The site on this flavodoxin-like domain-containing protein from the Parcubacteria group poses a mixed chemical problem. A helical face carries leucines and aromatic rings alongside lysine and arginine, while the neighboring loops offer small polar side chains, backbone groups and tryptophan. A binder has to cover the greasy parts without stranding the polar ones.

Target sequence: MPKILIVYYSRTGITRKVAEALASKINATLEEVKDTFDRSGAKGYLLAGRDATFKNLTMLETSHVKPEEFDLVIVGTPVWSWTMSVAIRTYLTEQKNKLKKVAFFCTMGSNGDKRTFIEMTGIVNQLPIATMALKTKQVFTDNFENEIQQFVNELNILE

Starting design, a 90-residue minibinder: MKASELYEKLKAMSKEELKKIYRNAGANSFLNAAQAALGMALGVGPGDPEYPSLREVSELMEELTEEQLEELLKRFDEAYREVYGFPFYQ

This is the structural model for those sequences.
Amino acid sequence: MPKILIVYYSRTGITRKVAEALASKINATLEEVKDTFDRSGAKGYLLAGRDATFKNLTMLETSHVKPEEFDLVIVGTPVWSWTMSVAIRTYLTEQKNKLKKVAFFCTMGSNGDKRTFIEMTGIVNQLPIATMALKTKQVFTDNFENEIQQFVNELNILE
Amino acid sequence: MKASELYEKLKAMSKEELKKIYRNAGANSFLNAAQAALGMALGVGPGDPEYPSLREVSELMEELTEEQLEELLKRFDEAYREVYGFPFYQ
Repeated sequence: MPKILIVYYSRTGITRKVAEALASKINATLEEVKDTFDRSGAKGYLLAGRDATFKNLTMLETSHVKPEEFDLVIVGTPVWSWTMSVAIRTYLTEQKNKLKKVAFFCTMGSNGDKRTFIEMTGIVNQLPIATMALKTKQVFTDNFENEIQQFVNELNILE
Repeated sequence: MKASELYEKLKAMSKEELKKIYRNAGANSFLNAAQAALGMALGVGPGDPEYPSLREVSELMEELTEEQLEELLKRFDEAYREVYGFPFYQ
């Protein structure tokens, strides 16, 4: 049975909800990436968009989870300004040489998933074995179980 | 332009003008929506050399107070909800 890590960043909980549902379904270790820069409130939201737009990096809280100990690392991000959150960009940049296999998922208002996955692939320099994009409305209304099941099937990790 | 001028221009926009931003462009961040709103207030579009850059808008918006930013964000979110039928969360 492969050892699986799900790494995600979530500002308001939408991405977290998906990560938690996925972790429960595949019995994965779950790690929330925590940004030390305050992203709360209206100014935090503005600065999150700024940093994503300009591809800035941030400082992450120290984690005790070592991605090299996992056979698969699934990385989840909200889409901000048609790209990954600054926390996930930082995580991937720092850990890129420690990821054996990767898969990606994102949550988005309306679009931006394809560019996001291309940029994540470029940072880690390997193709994800599966990708999943969910709209915020799907997550908010609990209408994403089929998409999660398809993603899990693409991972080809059961049994 | 000064941050106060940006704030007053955005504050003066009607809900219908803000809704046009979301119908015409899939703005998917507060910063992108603010850029589009300022362009509309100035009567310029993305292909116009006078269209405000994201860097210019970011710098001006960063000078605003939390209260000013909360007011603008609330108005943008209300317009978003009327166009799409649900709040924008990320």

Each step edited the best design so far, called the working design, and was compared with it. All structures and binding effects here came from computation, not from measurement.

## Step 1: Positions 66 and 89

With E66D and Y89F, predicted binding was essentially unchanged, and the starting design stayed in place. The binder's Glu66 had hydrogen-bonded to the backbone of target Ala42 and Lys43, whereas the shorter Asp only grazed Lys43. Binder Glu70 picked up a bond to Ala42, perhaps compensating. The ring at 89 moved from target Ile14 to Arg11 and Tyr45.

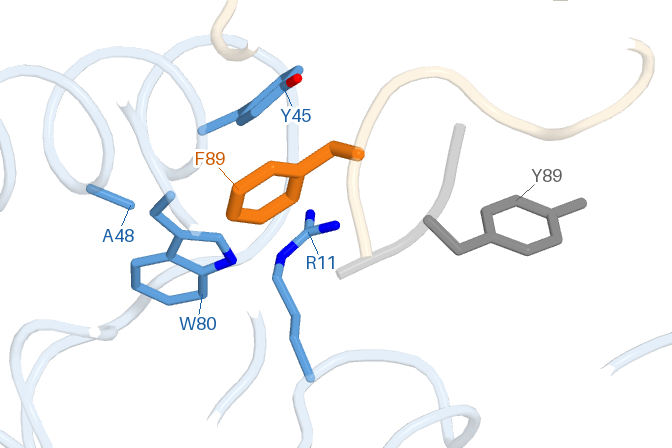
Y89F near target Arg11, Tyr45 and Trp80, with the old binder laid onto the new pose, the old side chain gray, the new one orange and target residues blue. These views use one predicted model apiece and draw its polar contacts as dashes; the text goes by what most predictions agree on, which may be fewer bonds.

## Step 2: Positions 26 and 27

G26D and A27P improved predicted binding and were carried forward. The binder's Gly26 had merely brushed target Trp82, but Asp26 reached target Ser110 and hydrogen-bonded to it. Pro27 made only slight contact with Trp82. A carboxylate suits a serine-bearing loop, and proline may have stiffened the binder's own loop, though neither edit was tested alone.

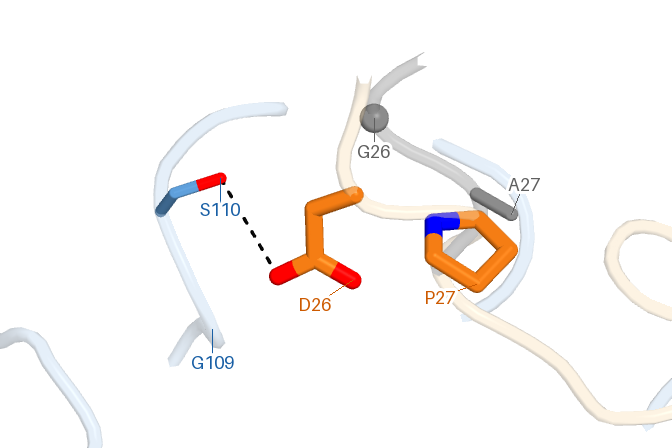
G26D and A27P beside target Gly109 and Ser110.

## Step 3: Positions 61 and 62

The design with M61V and E62Q was predicted to bind more weakly and was dropped. Like the methionine before it, binder Val61 touched target Leu46. Gln62 still lay against target Leu47, but offered Arg50 a neutral hydrogen bond where Glu62 had formed a salt bridge. Either the lost charge or valine's shorter reach could have been responsible.

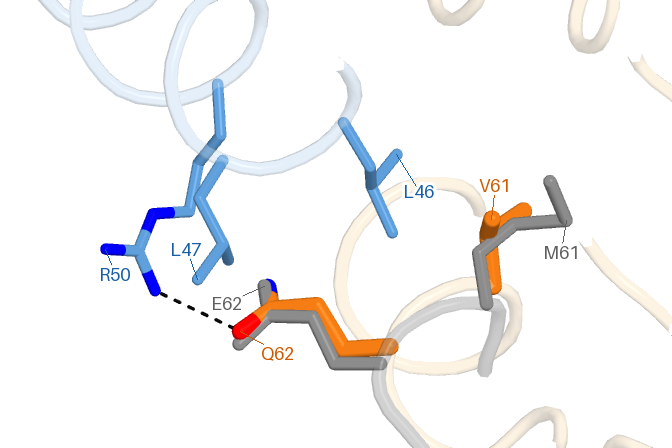
M61V and E62Q with target Leu46, Leu47 and Arg50.

## Step 4: Positions 28 and 61

N28T with M61I reduced predicted binding, so neither was kept. Binder Thr28 retained the backbone pairing with target Ser81 and added bonds to the backbone of Ser81 and Trp82, but lost asparagine's bond to Asn111. Binder Ile61 still met target Leu46, although binder Leu31 slipped off it. Both new residues branch close to the backbone, which may have fitted poorly at either position.

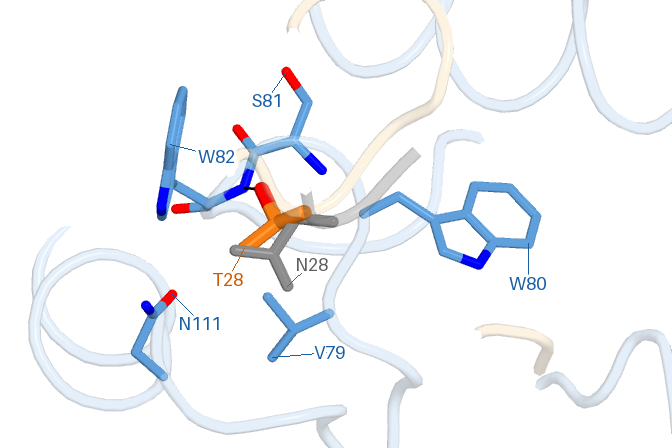
N28T among target Ser81, Trp82 and Asn111.

## Step 5: Positions 60 and 89

L60K and Y89L gave a design predicted to bind more tightly, and it became the working design. By this point the binder's Tyr89 only skimmed target Arg11, Thr12 and Tyr45. Leu89 settled against Tyr45, and binder Gln90 gained a hydrogen bond to Thr12. The smaller side chain may have let the tail seat better. Position 60 had no steady target contact before or after, but an indirect contribution remained possible.

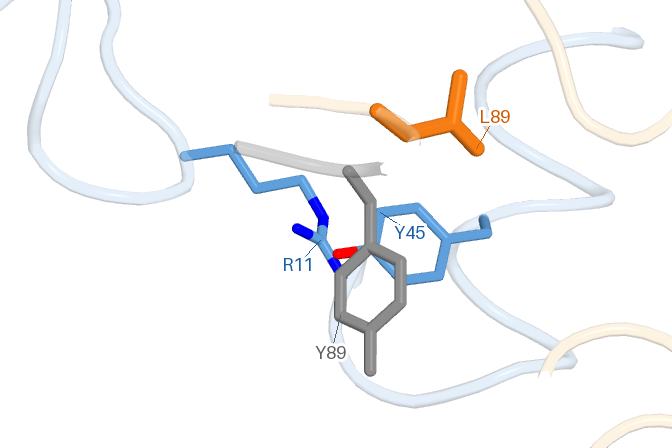
Y89L next to target Arg11 and Tyr45.

## Step 6: Position 29

Predicted binding was reduced by S29D alone, and the edit was discarded. The binder's Ser29 had hydrogen-bonded to target Ser81, while Asp29 rested against Ser81 and Gly49 without that bond. Next door, binder Asn28 lost its hold on target Ser81's backbone, Trp82 and Asn111. A larger, charged group apparently disturbed a snug polar junction.

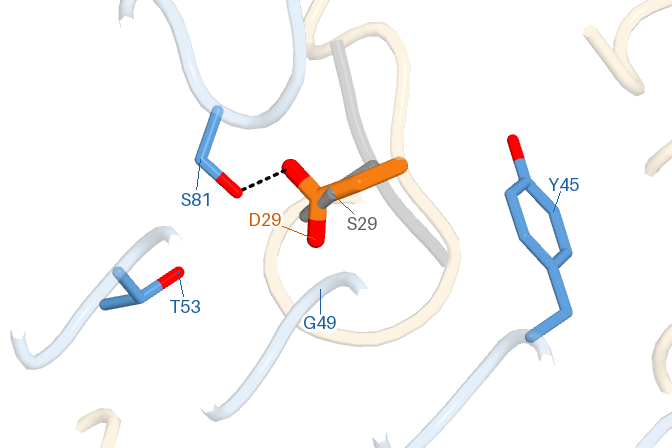
S29D near target Gly49, Thr53 and Ser81.

## Step 7: Positions 29 and 89

Pairing S29D with L89Y also reduced predicted binding, leaving the working design as it was. The restored binder Tyr89 lay against target Tyr45, as leucine had. Binder Asp29 again lacked the hydrogen bond to target Ser81, and binder Asn28 again lost its backbone pairing there. Since S29D had been costly by itself, this said little about tyrosine.

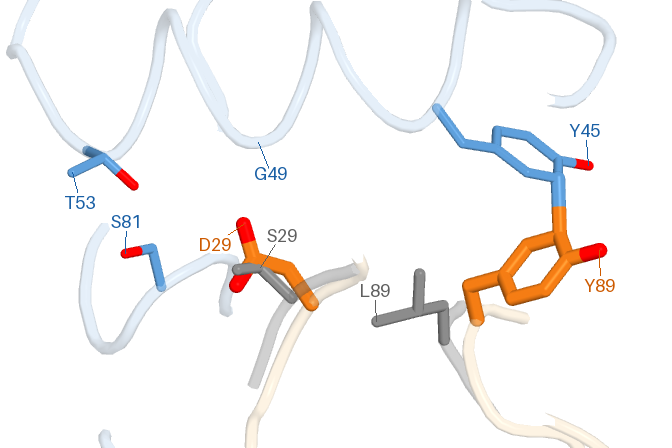
S29D and L89Y with target Tyr45, Gly49 and Ser81.

## Step 8: Position 30

With F30L, the binder was predicted to bind more weakly, so phenylalanine stayed. Its ring had spanned target Ala42, Tyr45 and Leu46, while leucine reached only Tyr45 and Leu46. The adjacent binder Leu31 also lost Leu46. Being hydrophobic was seemingly not enough here, where a broad ring could cover more of the helix.

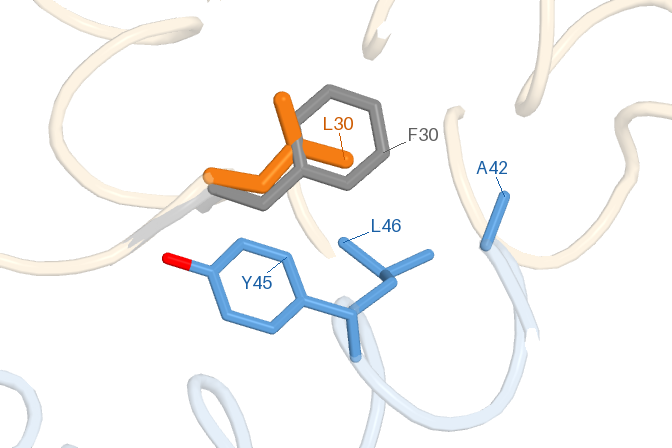
F30L against target Ala42, Tyr45 and Leu46.

## Step 9: Positions 29 and 62

S29R and E62R sharply reduced predicted binding and were set aside. The complex could not be modelled with confidence, so there were no new contacts to read. The edits removed the binder hydroxyl that bonded to target Ser81 and the carboxylate that paired with target Arg50. Crowding at the former and charge repulsion at the latter were both plausible.

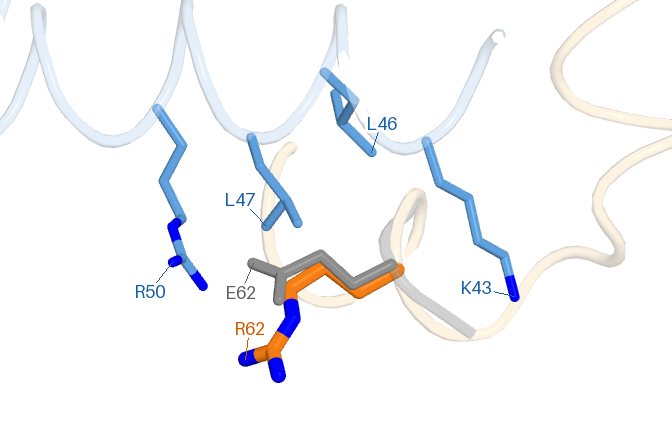
E62R with target Lys43, Leu47 and Arg50.

## Step 10: Positions 32 and 54

The N32K and L54Q variant was predicted to bind far more weakly and was not kept. Binder Asn32 had lightly touched target Thr53, Ser81 and Trp82, and Lys32 grazed only Trp82. Binder position 54 stayed at the fringe of target Thr53 and Phe54. Elsewhere, binder Asp26 lost its bond to target Ser110's backbone, and binder Phe30 left target Ala42. The faint contacts at the edited positions did not explain so large a drop.

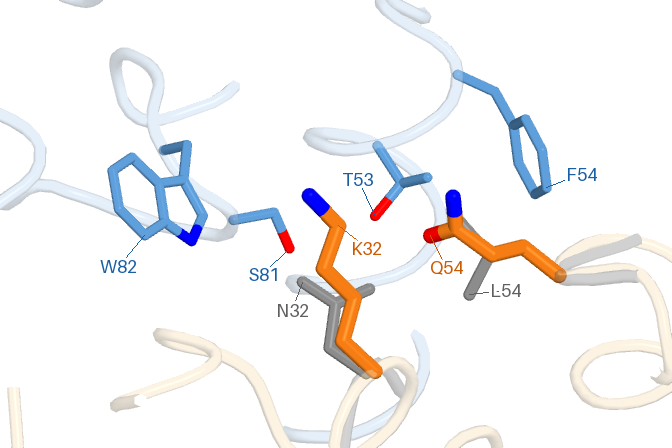
N32K and L54Q near target Thr53, Phe54, Ser81 and Trp82.

## Step 11: Positions 58 and 73

Predicted binding fell steeply with S58P and L73Y, and both were dropped. Binder Pro58 pressed on target Arg50, which serine had only brushed, and binder Tyr73 covered target Ala42 and Tyr45 as leucine had. Farther away, binder Asp26 rearranged its bonds to target Ser110, and binder Asn28 lost its backbone pairing with target Ser81. Proline may have distorted its helix, or the bulkier tyrosine may have shifted the fit.

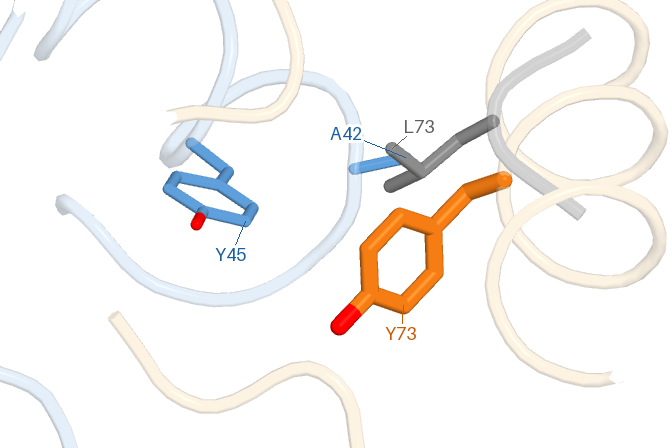
L73Y beside target Ala42 and Tyr45.

## Step 12: Positions 86 and 88

F86Q and F88Y left predicted binding about the same and were not adopted. The binder's Phe86 had rested on target Gly109, Thr136 and Lys137. Gln86 stayed there, hydrogen-bonding to the backbone of Gly109 and Lys137. Binder Tyr88 sat more firmly on target Tyr45, but binder Gln90 lost its bonds to target Thr12. Gains and losses appeared to cancel.

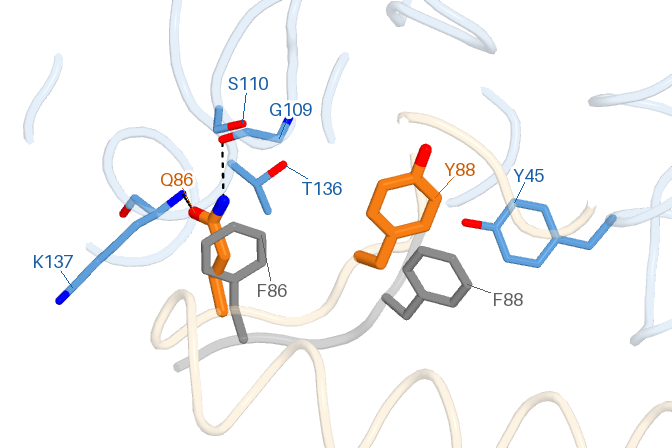
F86Q and F88Y with target Tyr45, Gly109, Thr136 and Lys137.

## Step 13: Positions 31 and 54

After L31Y and L54F, predicted binding was greatly reduced, and the working design stood. No reliable pose emerged. Binder Leu31 had nestled against target Leu46 and Arg50, with binder Leu54 at the edge of target Thr53 and Phe54. Aromatic rings may have been too bulky, though the effect could not be assigned to either one.

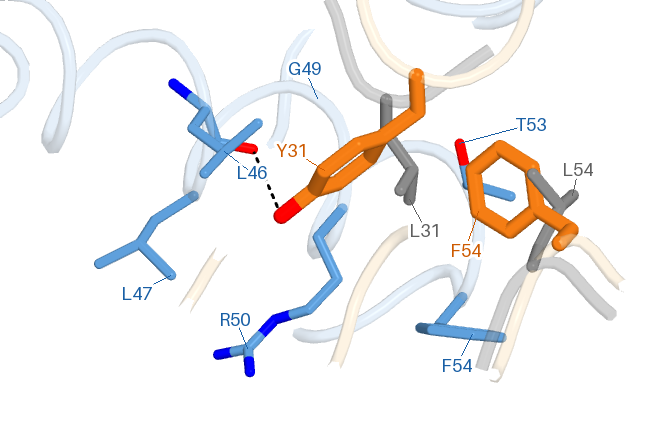
L31Y and L54F with target Leu46, Arg50, Thr53 and Phe54.

## Step 14: Position 55

R55L improved predicted binding and joined the working design. Both the old arginine and the new leucine lay against target Phe54, and the only other change was the loss of binder Glu66's bond to target Lys43's backbone. The gain therefore probably reflected chemistry: leucine gave the ring a nonpolar partner and removed a positive charge from a surface facing the helix that bears target Arg50.

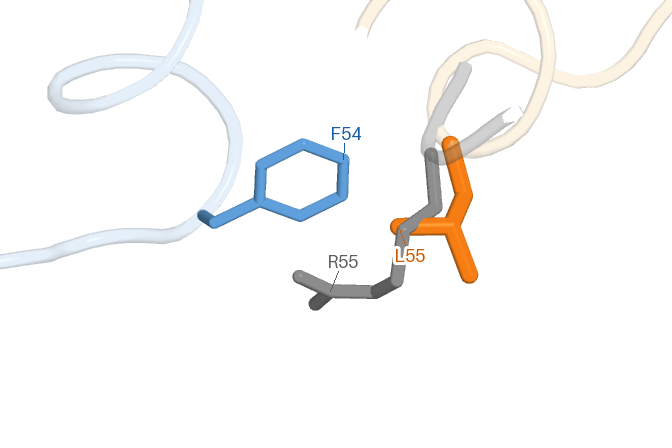
R55L against target Phe54.

## Step 15: Position 28

N28S made no real difference to predicted binding, and asparagine was retained. Binder Ser28 kept the backbone pairing with target Ser81 and traded the Asn111 bond for bonds to the backbone of Ser81 and Trp82. Threonine had made the same trade in step 4, so that earlier decline more likely came from its extra methyl group or from M61I.

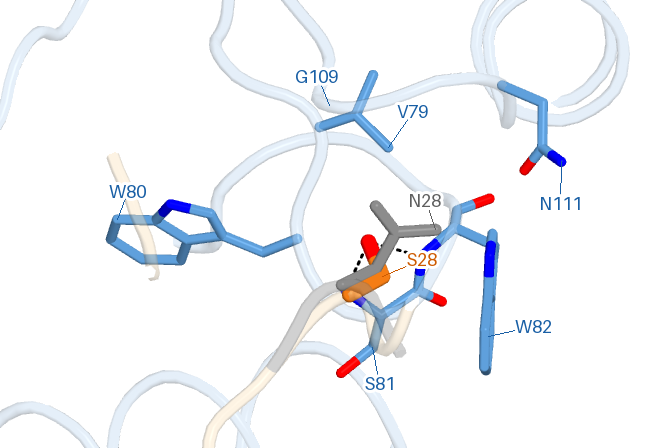
N28S among target Ser81, Trp82 and Asn111.

## Step 16: Positions 30 and 70

The design carrying F30M and E70Y was predicted to bind much more weakly and was discarded. Like leucine before it, binder Met30 reached target Tyr45 and Leu46 but missed Ala42, and binder Leu31 again lost Leu46. Binder Tyr70 barely met Ala42, where glutamate had made firm contact. Uncovering that end of the target helix may have hurt, though the edits' shares were unknown.

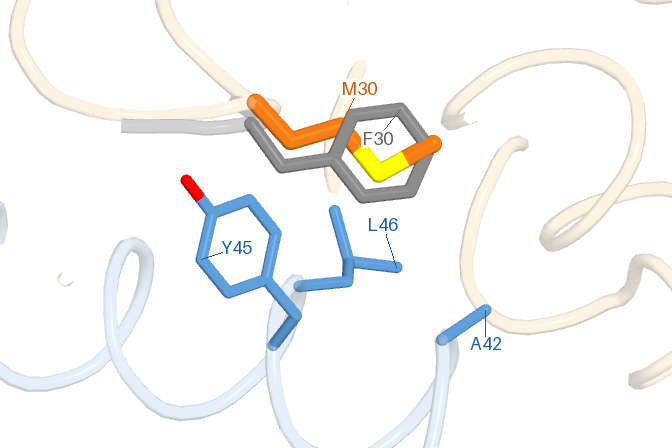
F30M with target Ala42, Tyr45 and Leu46.

## The resulting design

The best design overall came from step 14 and carried G26D, A27P, R55L, L60K and Y89L. It had a confidently modelled interface and was predicted to bind far more tightly than the start.

Final sequence: MKASELYEKLKAMSKEELKKIYRNADPNSFLNAAQAALGMALGVGPGDPEYPSLLEVSEKMEELTEEQLEELLKRFDEAYREVYGFPFLQ

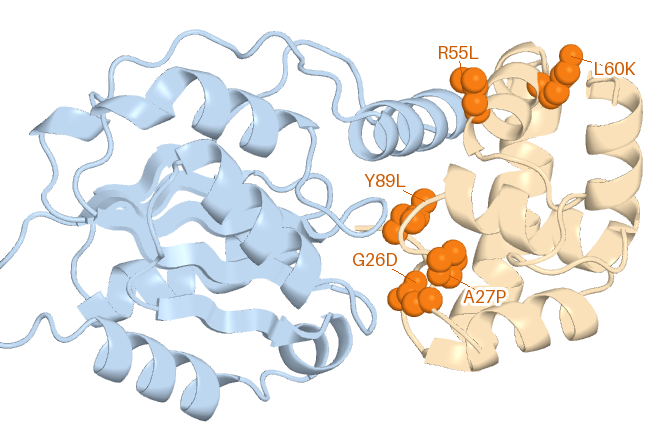
The whole final complex, with the target pale blue, the binder pale orange and side chains that differ from the start shown as orange spheres.

## What this target wants

Along the target helix, the predictions favored close nonpolar coverage. Binder Phe30 spanned target Ala42, Tyr45 and Leu46, supported by binder Leu31, Met61, Leu69 and Leu73. Leucine at binder position 55 suited target Phe54, and leucine at 89 met target Tyr45. An acidic residue at binder position 62 complemented target Arg50, although its value was never isolated.

At the target loops, the predictions favored compact polar partners: binder Asp26 for target Ser110, Ser29 for target Ser81, and Asn or Ser at 28 to maintain the backbone pairing with Ser81. The binder's tail seemed more forgiving, accepting Gln86 with Tyr88.

The clearest edits to avoid were Asp at binder position 29 and Leu in place of Phe30. Evidence from paired edits also counseled against arginine at 29 or 62, branching near the backbone at 61, lysine at 32, glutamine at 54, proline at 58, methionine at 30, and aromatic rings at 31, 54, 70 or 73.